# Reading a minibinder interface on a DUF4625 protein

The target was a DUF4625 domain-containing protein from Hyunsoonleella, and the sequence used may represent just one domain of it.

Target sequence: MMSLKFITPLFLFILLFTHCANDDMPEEAVEIRLSNVSQFDYKNITVNSTNFEDLEAGKTSTYKTFDLAYRYGFVELEIDGATYTIQPIDYVGETPLKKGKYTYQIDANDSMEQYGKLILIFVED

The starting design was a helical minibinder of 76 residues.

Starting sequence: QEMSEEERERYRRTEIEQRIGYELMKKVLAKFPEYAEMLRGPLPKEEFEKLPPELQEDLIRMREELKRRLEEALQQ

Backbone model:
């Protein structure tokens, strides 16, 4: 039978583990979510080496935490079994995002070109 | 209900920028294919400075060329 004293140490211990895990990601982390603003379902989504859940047309994902991110990102995803990609090109003098919440709105046009279909619109939340 | 003129211009600018950017980046990656994974996203200054000097110069030139081509395209 766990006493109130024993429950208190266990609760504090759990908070410390959770706090330590989240403290690798401080309270002012960079959080990015995706918004599928296209008519297509996105599958197998990767943004800057982070995997996101599949994202139906018109839906918005949960936030994920990034140590380092920018107004642009490398995006790769599948639509109807074909891979489409955004390759960013800003590598010098780019200012990292400050800690906060952001949305990458990802649209898709009717092009079938791997690098011509997707567009990323950056939004500060 | 309809996108504003400002929103359409922002969208068009972004689309042009991404297409020109890929065209230019493809040339850099053809010269330095071993750096393709590292160059999928922007680098911190410290990591950029560790790249081979020729690659650093090519990336700076690419950014400058992107700005010129984007400005030219937007003045059309």

The site on the target combined strand residues, including Ile86, Gln87, Asp107 and Leu118 through Phe122, with loops carrying Tyr70, Tyr72, Phe74, Tyr115 and the stretch from Pro88 to Glu94. All structures and binding effects here were a prediction model's estimates, not measurements.

Each round made two replacements in the baseline, the best binder so far. Because they came in pairs, explanations for either one are inferences.

## Helix 1 and the loop after helix 2

Round 1 evaluated R10F and Q18M, and this binder was predicted to bind more weakly than the baseline. Binder Gln18 had hydrogen-bonded to the backbone of target Leu118 and Leu120. Methionine kept the packing on target Ile86 but lacked the amide for those bonds. Phe10 settled against target Ile121, apparently too little compensation.

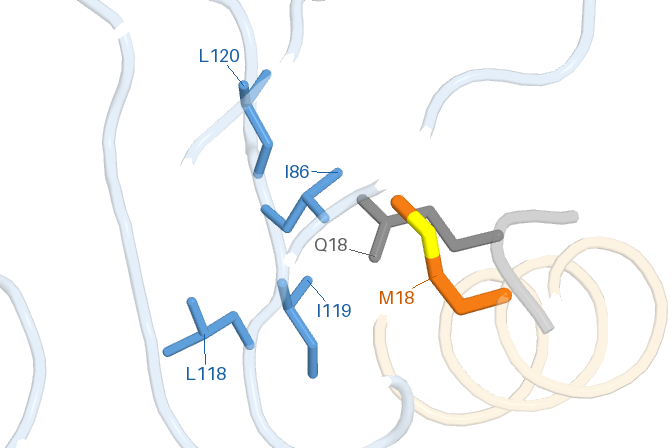
Q18M beside target Ile86, Leu118, Ile119 and Leu120, with the old side chain gray, the new one orange and target residues blue. Here and below, any dashes link polar atoms that lie close in one sampled model; only those that persist from model to model count as bonds in the text.

In round 2, the E17P and P44E variant showed greatly reduced predicted binding. No reliable bound arrangement emerged. Binder Glu17 had hydrogen-bonded to target Tyr72, while binder Pro44 only grazed the target. Proline lacks the backbone NH that a helix needs, so it may have disrupted helix 1.

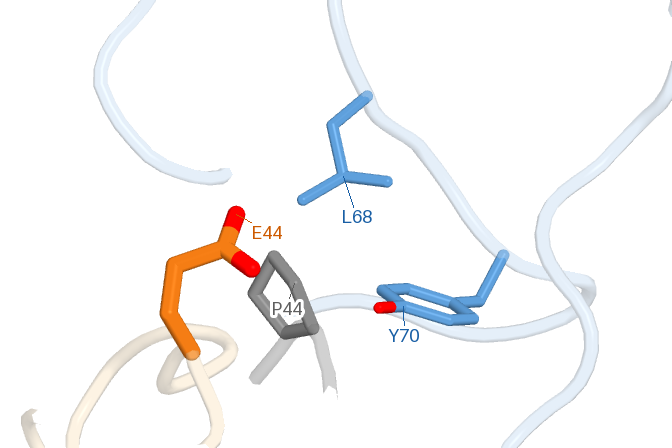
P44E with target Leu68 and Tyr70.

Following E17L and G21F in round 3, the binder was expected to bind far less tightly. It too could not be placed with confidence. Leucine could not reproduce the hydrogen bond to target Tyr72, and binder Gly21 had lain close to target Ile89, possibly leaving no room for a ring.

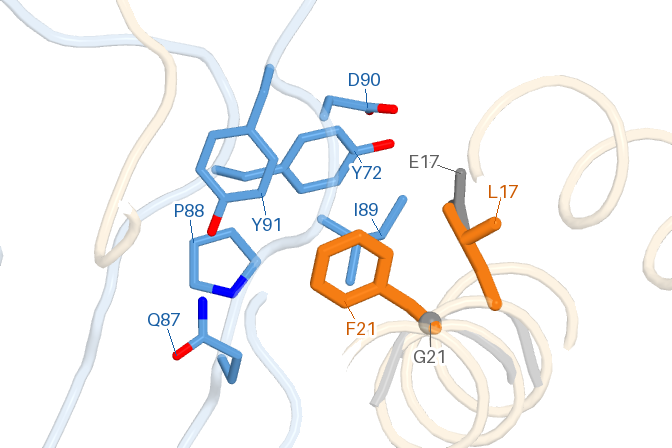
G21F and E17L, laid onto the earlier design's pose, with target Tyr72, Ile89 and Asp90.

When Y22F and P42F were applied in round 4, predicted binding weakened. Binder Phe22 still rested on target Tyr115. In the binder's loop, Pro42 had packed on target Tyr70, and Phe42 extended this to Tyr72, Pro88, Asp90, Tyr91 and Glu94. Although binder Arg63 lost its packing on target Val92, the contacts did not readily explain the decline.

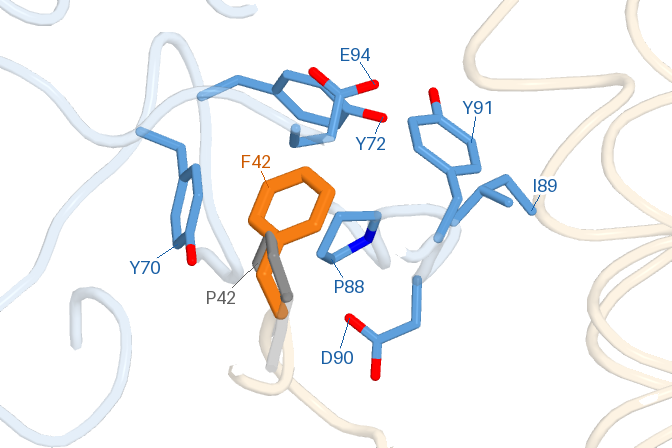
P42F among target Tyr70, Tyr72, Pro88, Asp90, Tyr91 and Glu94.

Round 5's Y11V and E15F were predicted to be unfavorable for binding. Binder Tyr11 had hydrogen-bonded to target Asp107 and covered Ile119 and Ile121, whereas the short valine only brushed Ile119. Binder Phe15 kept the packing on Ile119 but gave up glutamate's hydrogen bond to target Asn109. Losing these polar partners plausibly hurt.

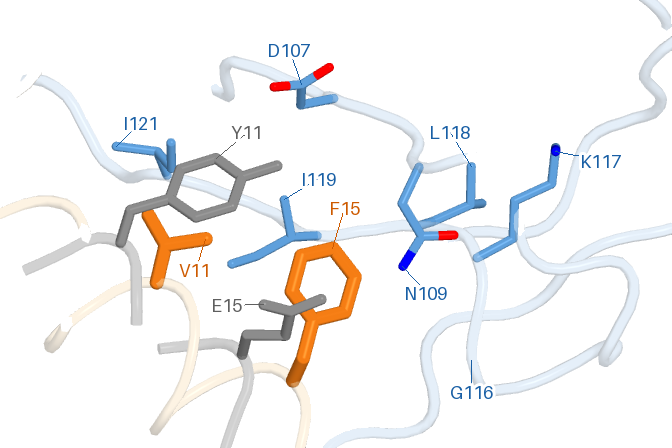
E15F and Y11V with target Asp107, Asn109, Ile119 and Ile121.

## Along the target's Gln87 to Glu94 stretch

In round 6, Y22V and F48K lowered predicted binding sharply. The modelled complex was too uncertain to read. Binder Tyr22 had rested on target Tyr115, and binder Phe48, in helix 3, on target Val92. Exchanging these rings for a short side chain and a charged one may have weakened two separate supports.

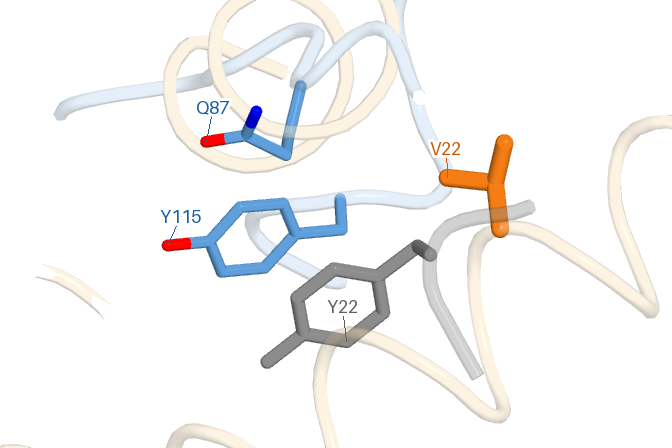
Y22V, laid onto the earlier design's pose, with target Gln87 and Tyr115.

Round 7 evaluated E17R and L43K, and this binder was predicted to bind more strongly than the baseline. Binder Arg17 traded glutamate's hydrogen bond to target Tyr72 for packing on that ring, and formed a salt bridge with target Asp90. A positive charge likely suited this acidic neighbor better. Binder Lys43 packed on target Tyr91, which leucine had hardly reached. Both replacements entered the baseline.

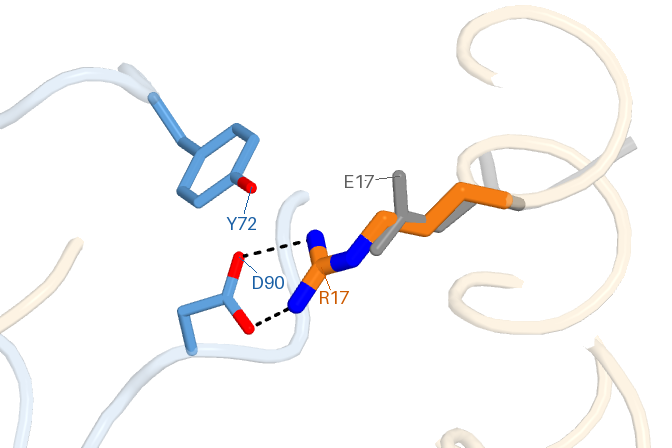
E17R with target Tyr72 and Asp90.

In round 8, the P42N and L51M variant showed reduced predicted binding. Binder Asn42 stayed on target Tyr70 but exchanged proline's packing on Asp90 for a hydrogen bond to its backbone. Binder Leu51 had packed on target Tyr91, while methionine made no lasting contact. Lost packing, or a floppier loop without proline, could have been responsible.

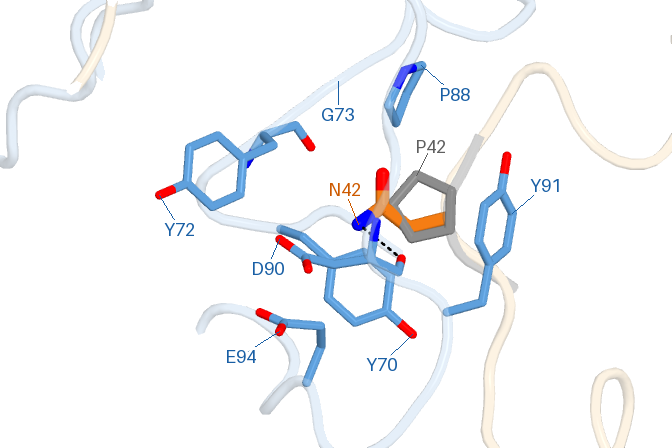
P42N with target Tyr70, Pro88, Asp90 and Tyr91.

Following Y11V and Q18Y in round 9, the binder was expected to bind much less tightly. Binder Val11 packed on target Ile119 and Ile121 but could not bond to Asp107. Binder Tyr18 lay on target Ile86 and Ile119 without glutamine's bonds to the strand backbone. As in rounds 1 and 5, nonpolar contact seemed a poor substitute for these hydrogen bonds.

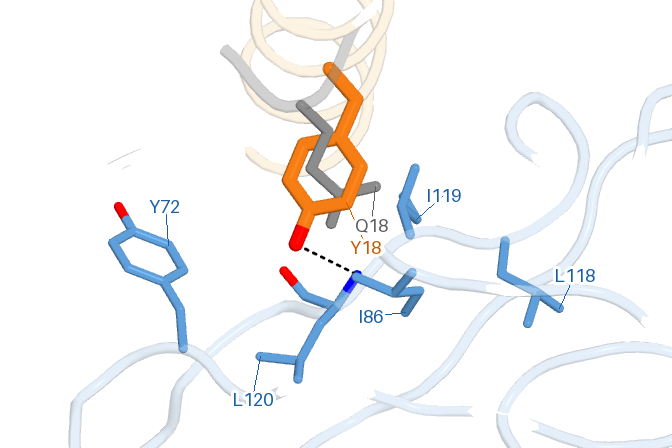
Q18Y with target Ile86, Leu118, Ile119 and Leu120.

When M25V and G41H were applied in round 10, predicted binding strengthened. Binder Val25 kept methionine's contact with target Ile89 but not with Gln87. Binder His41 reached target Asn48, where glycine had offered no side chain. Nearby, binder Lys43 gained backbone-to-backbone hydrogen bonds with target Asp90, Gly93 and Glu94, suggesting a better seated loop. Both replacements were carried forward.

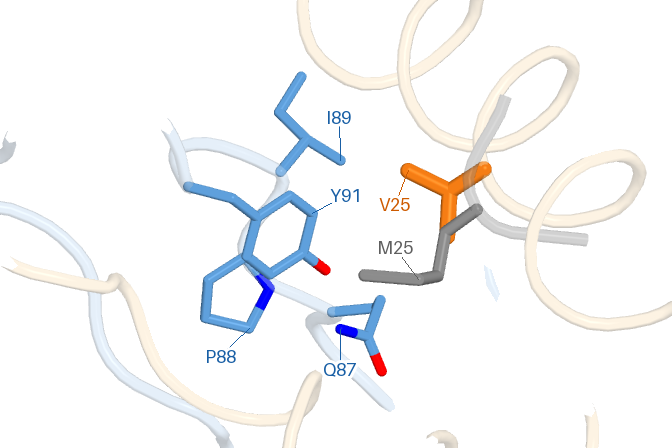
M25V with target Gln87, Pro88, Ile89 and Tyr91.

## The target strands and the surface around Tyr91 and Val92

Round 11's Y22Q and P44A were predicted to be unfavorable for binding. Binder Gln22 hydrogen-bonded to the backbone of target Gln87 but gave up tyrosine's packing on Gln87 and Tyr115, perhaps a poor trade. Binder Ala44 remained peripheral, like the proline before it, although neighboring Lys43 lost its backbone bond to target Asp90.

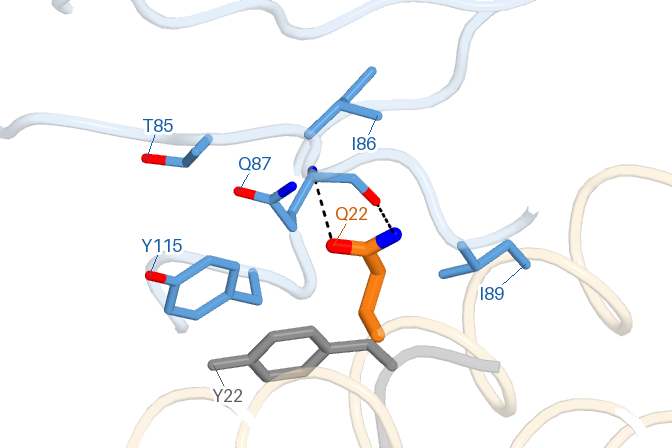
Y22Q with target Gln87, Ile89 and Tyr115.

In round 12, Q18N and F48A lowered predicted binding greatly. Binder Asn18 retained an amide but, being one carbon shorter, apparently could not bond to the backbone of target Leu118 and Leu120. Binder Ala48 lost the packing that phenylalanine had made on target Tyr91 and Val92. Either loss of reach could have contributed.

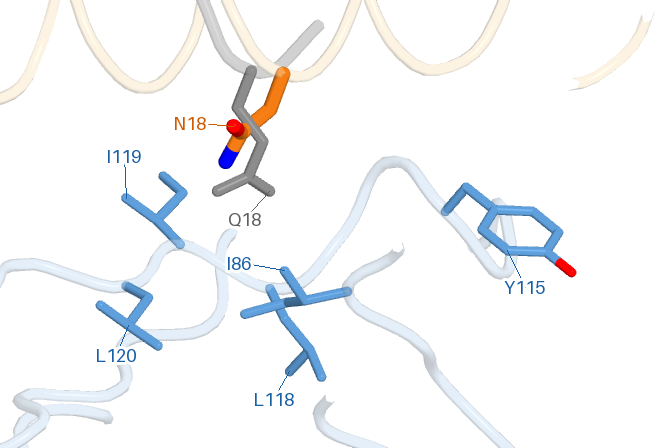
Q18N with target Leu118, Ile119 and Leu120.

Round 13 evaluated L39I and R63Y, and this binder was predicted to bind far more weakly than the baseline. Binder Leu39, in helix 2, had packed on target Tyr91 and made backbone hydrogen bonds to Gln87 and Tyr91. Isoleucine barely met either, perhaps because it branches closer to the backbone. In helix 4, binder Tyr63 lost arginine's packing on target Val92.

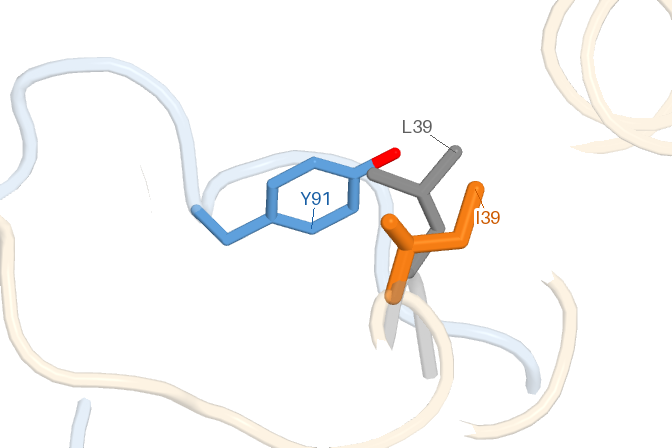
L39I beside target Tyr91.

In round 14, the R17E and R63K variant showed reduced predicted binding. Binder Glu17 lost the salt bridge to target Asp90 and most of the contact with Ile89, and binder Lys43 lost its backbone bond to Asp90. Binder Lys63 still packed on target Val92, making the charge reversal the likelier cause.

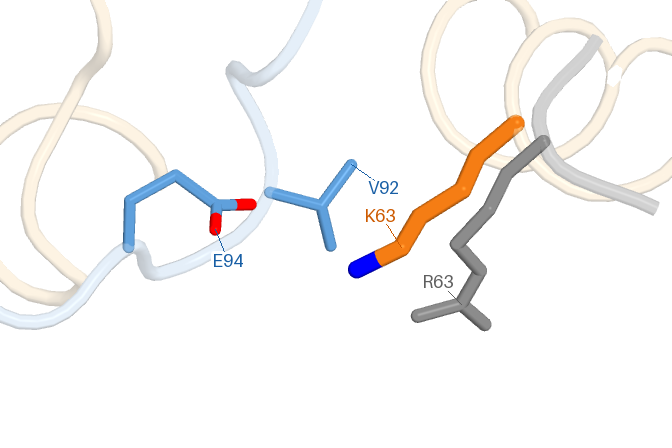
R63K with target Val92 and Glu94.

## Contacts across both ends of the site

Following R40Q and I60R in round 15, the binder was expected to bind about as tightly as the baseline. Binder Gln40 packed on target Phe74 as arginine had, and binder Arg60 took over isoleucine's contact with target Val92. Both contacts may have needed only a side chain's carbon stem. The baseline stayed as it was.

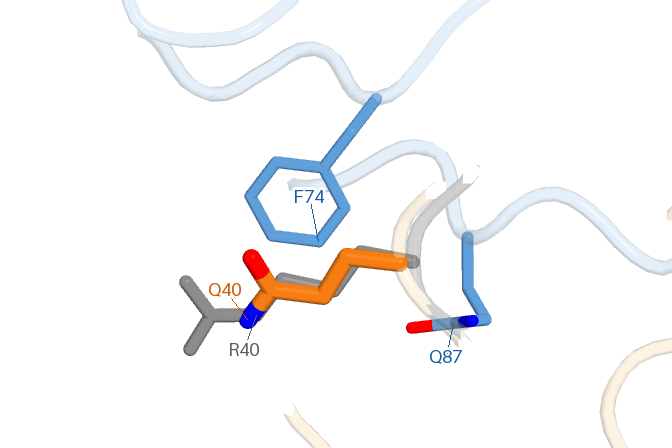
R40Q with target Phe74 and Gln87.

When Y11H and P44K were applied in round 16, predicted binding persisted essentially unchanged. Binder His11 preserved tyrosine's hydrogen bond to target Asp107 and its packing on Ile119 and Ile121, suggesting that another polar ring could serve. Binder Lys44 reached target Pro96, unlike proline, with no evident net benefit. Neither replacement was kept.

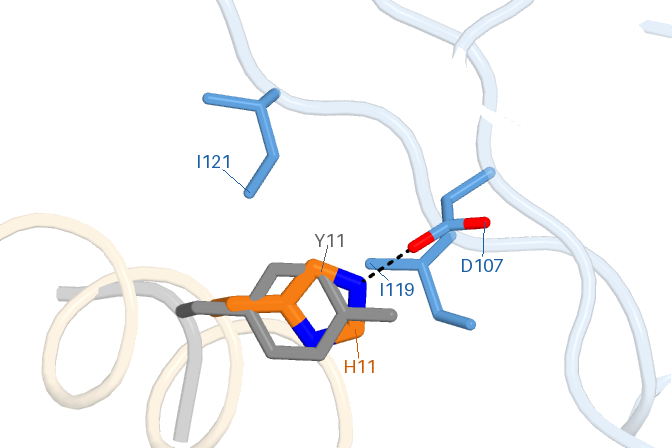
Y11H with target Asp107, Ile119 and Ile121.

Round 17's P42F and L59Y were predicted to be strongly unfavorable for binding. Binder Phe42 lay on target Tyr91 and Val92, abandoning proline's contacts with Tyr70, Pro88, Asp90 and Glu94. Binder Tyr59 left leucine's place on target Tyr91 for Ile89 and Val92, and binder Leu39 lost its backbone bond to Tyr91. The larger rings seemed to have shifted the binder's seating.

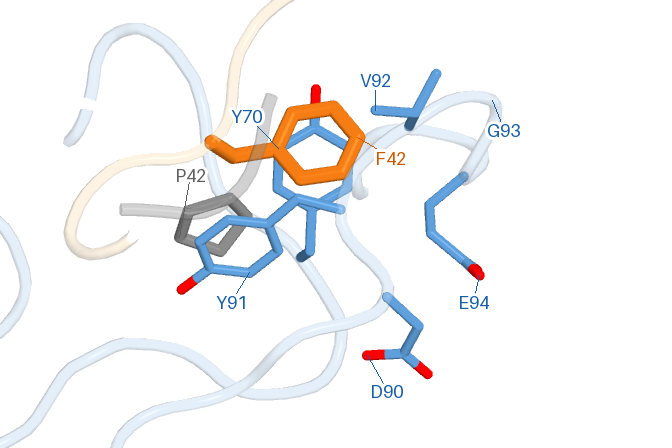
P42F, with the old binder laid onto the new pose, near target Tyr70, Asp90, Tyr91 and Val92.

In round 18, R17E and I60K lowered predicted binding. Binder Lys60 kept the contact with target Val92, and binder Glu17 still packed on target Ile89. As in round 14, however, both the salt bridge and binder Lys43's backbone bond to target Asp90 disappeared, again pointing to the charge at position 17.

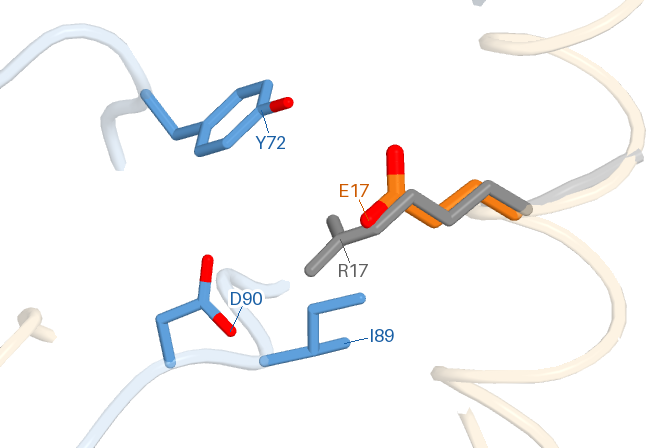
R17E with target Tyr72, Ile89 and Asp90.

## The interface as a whole

The best design was the baseline established in round 10, carrying E17R, M25V, G41H and L43K. It was predicted to bind far better than the start, with a confidently modelled interface.

Final sequence: QEMSEEERERYRRTEIRQRIGYELVKKVLAKFPEYAEMLRHPKPKEEFEKLPPELQEDLIRMREELKRRLEEALQQ

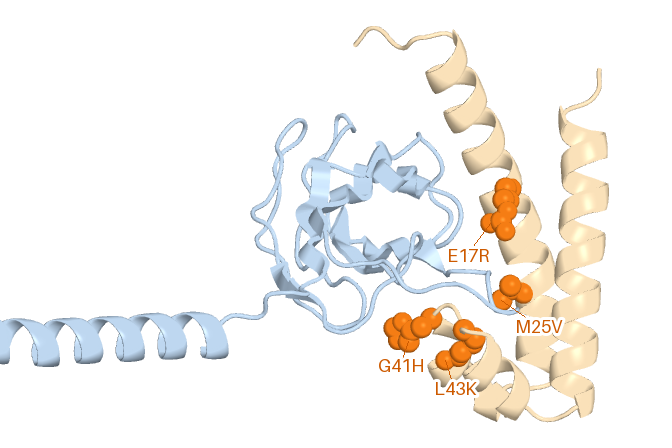
The final complex, with the target pale blue, the binder pale orange and side chains that differ from the start as orange spheres.

Against the target's strands, the predictions favored a polar ring, tyrosine or histidine, at binder position 11 to bond with Asp107 and cover Ile119 and Ile121. They favored glutamine at binder position 18 to reach the backbone of Leu118 and Leu120, and tyrosine at 22 against target Gln87 and Tyr115.

Against the target's loop, they favored arginine at binder position 17 opposite Asp90, and Leu39, Phe48 and Leu59 of the binder around target Tyr91 and Val92. The preferred binder loop held His41, Pro42 and Lys43, with the backbone of Lys43 bonded to the target's. Valine sufficed at binder position 25, and positions 40, 44 and 60 appeared more tolerant.

With the caution that every replacement had a partner, the predictions argued against a negative charge facing target Asp90, proline within helix 1, and bulky rings at binder positions 21, 42 and 59. They also disfavored shrinking the binder's interface aromatics or trading well-placed hydrogen bonds for extra nonpolar contact.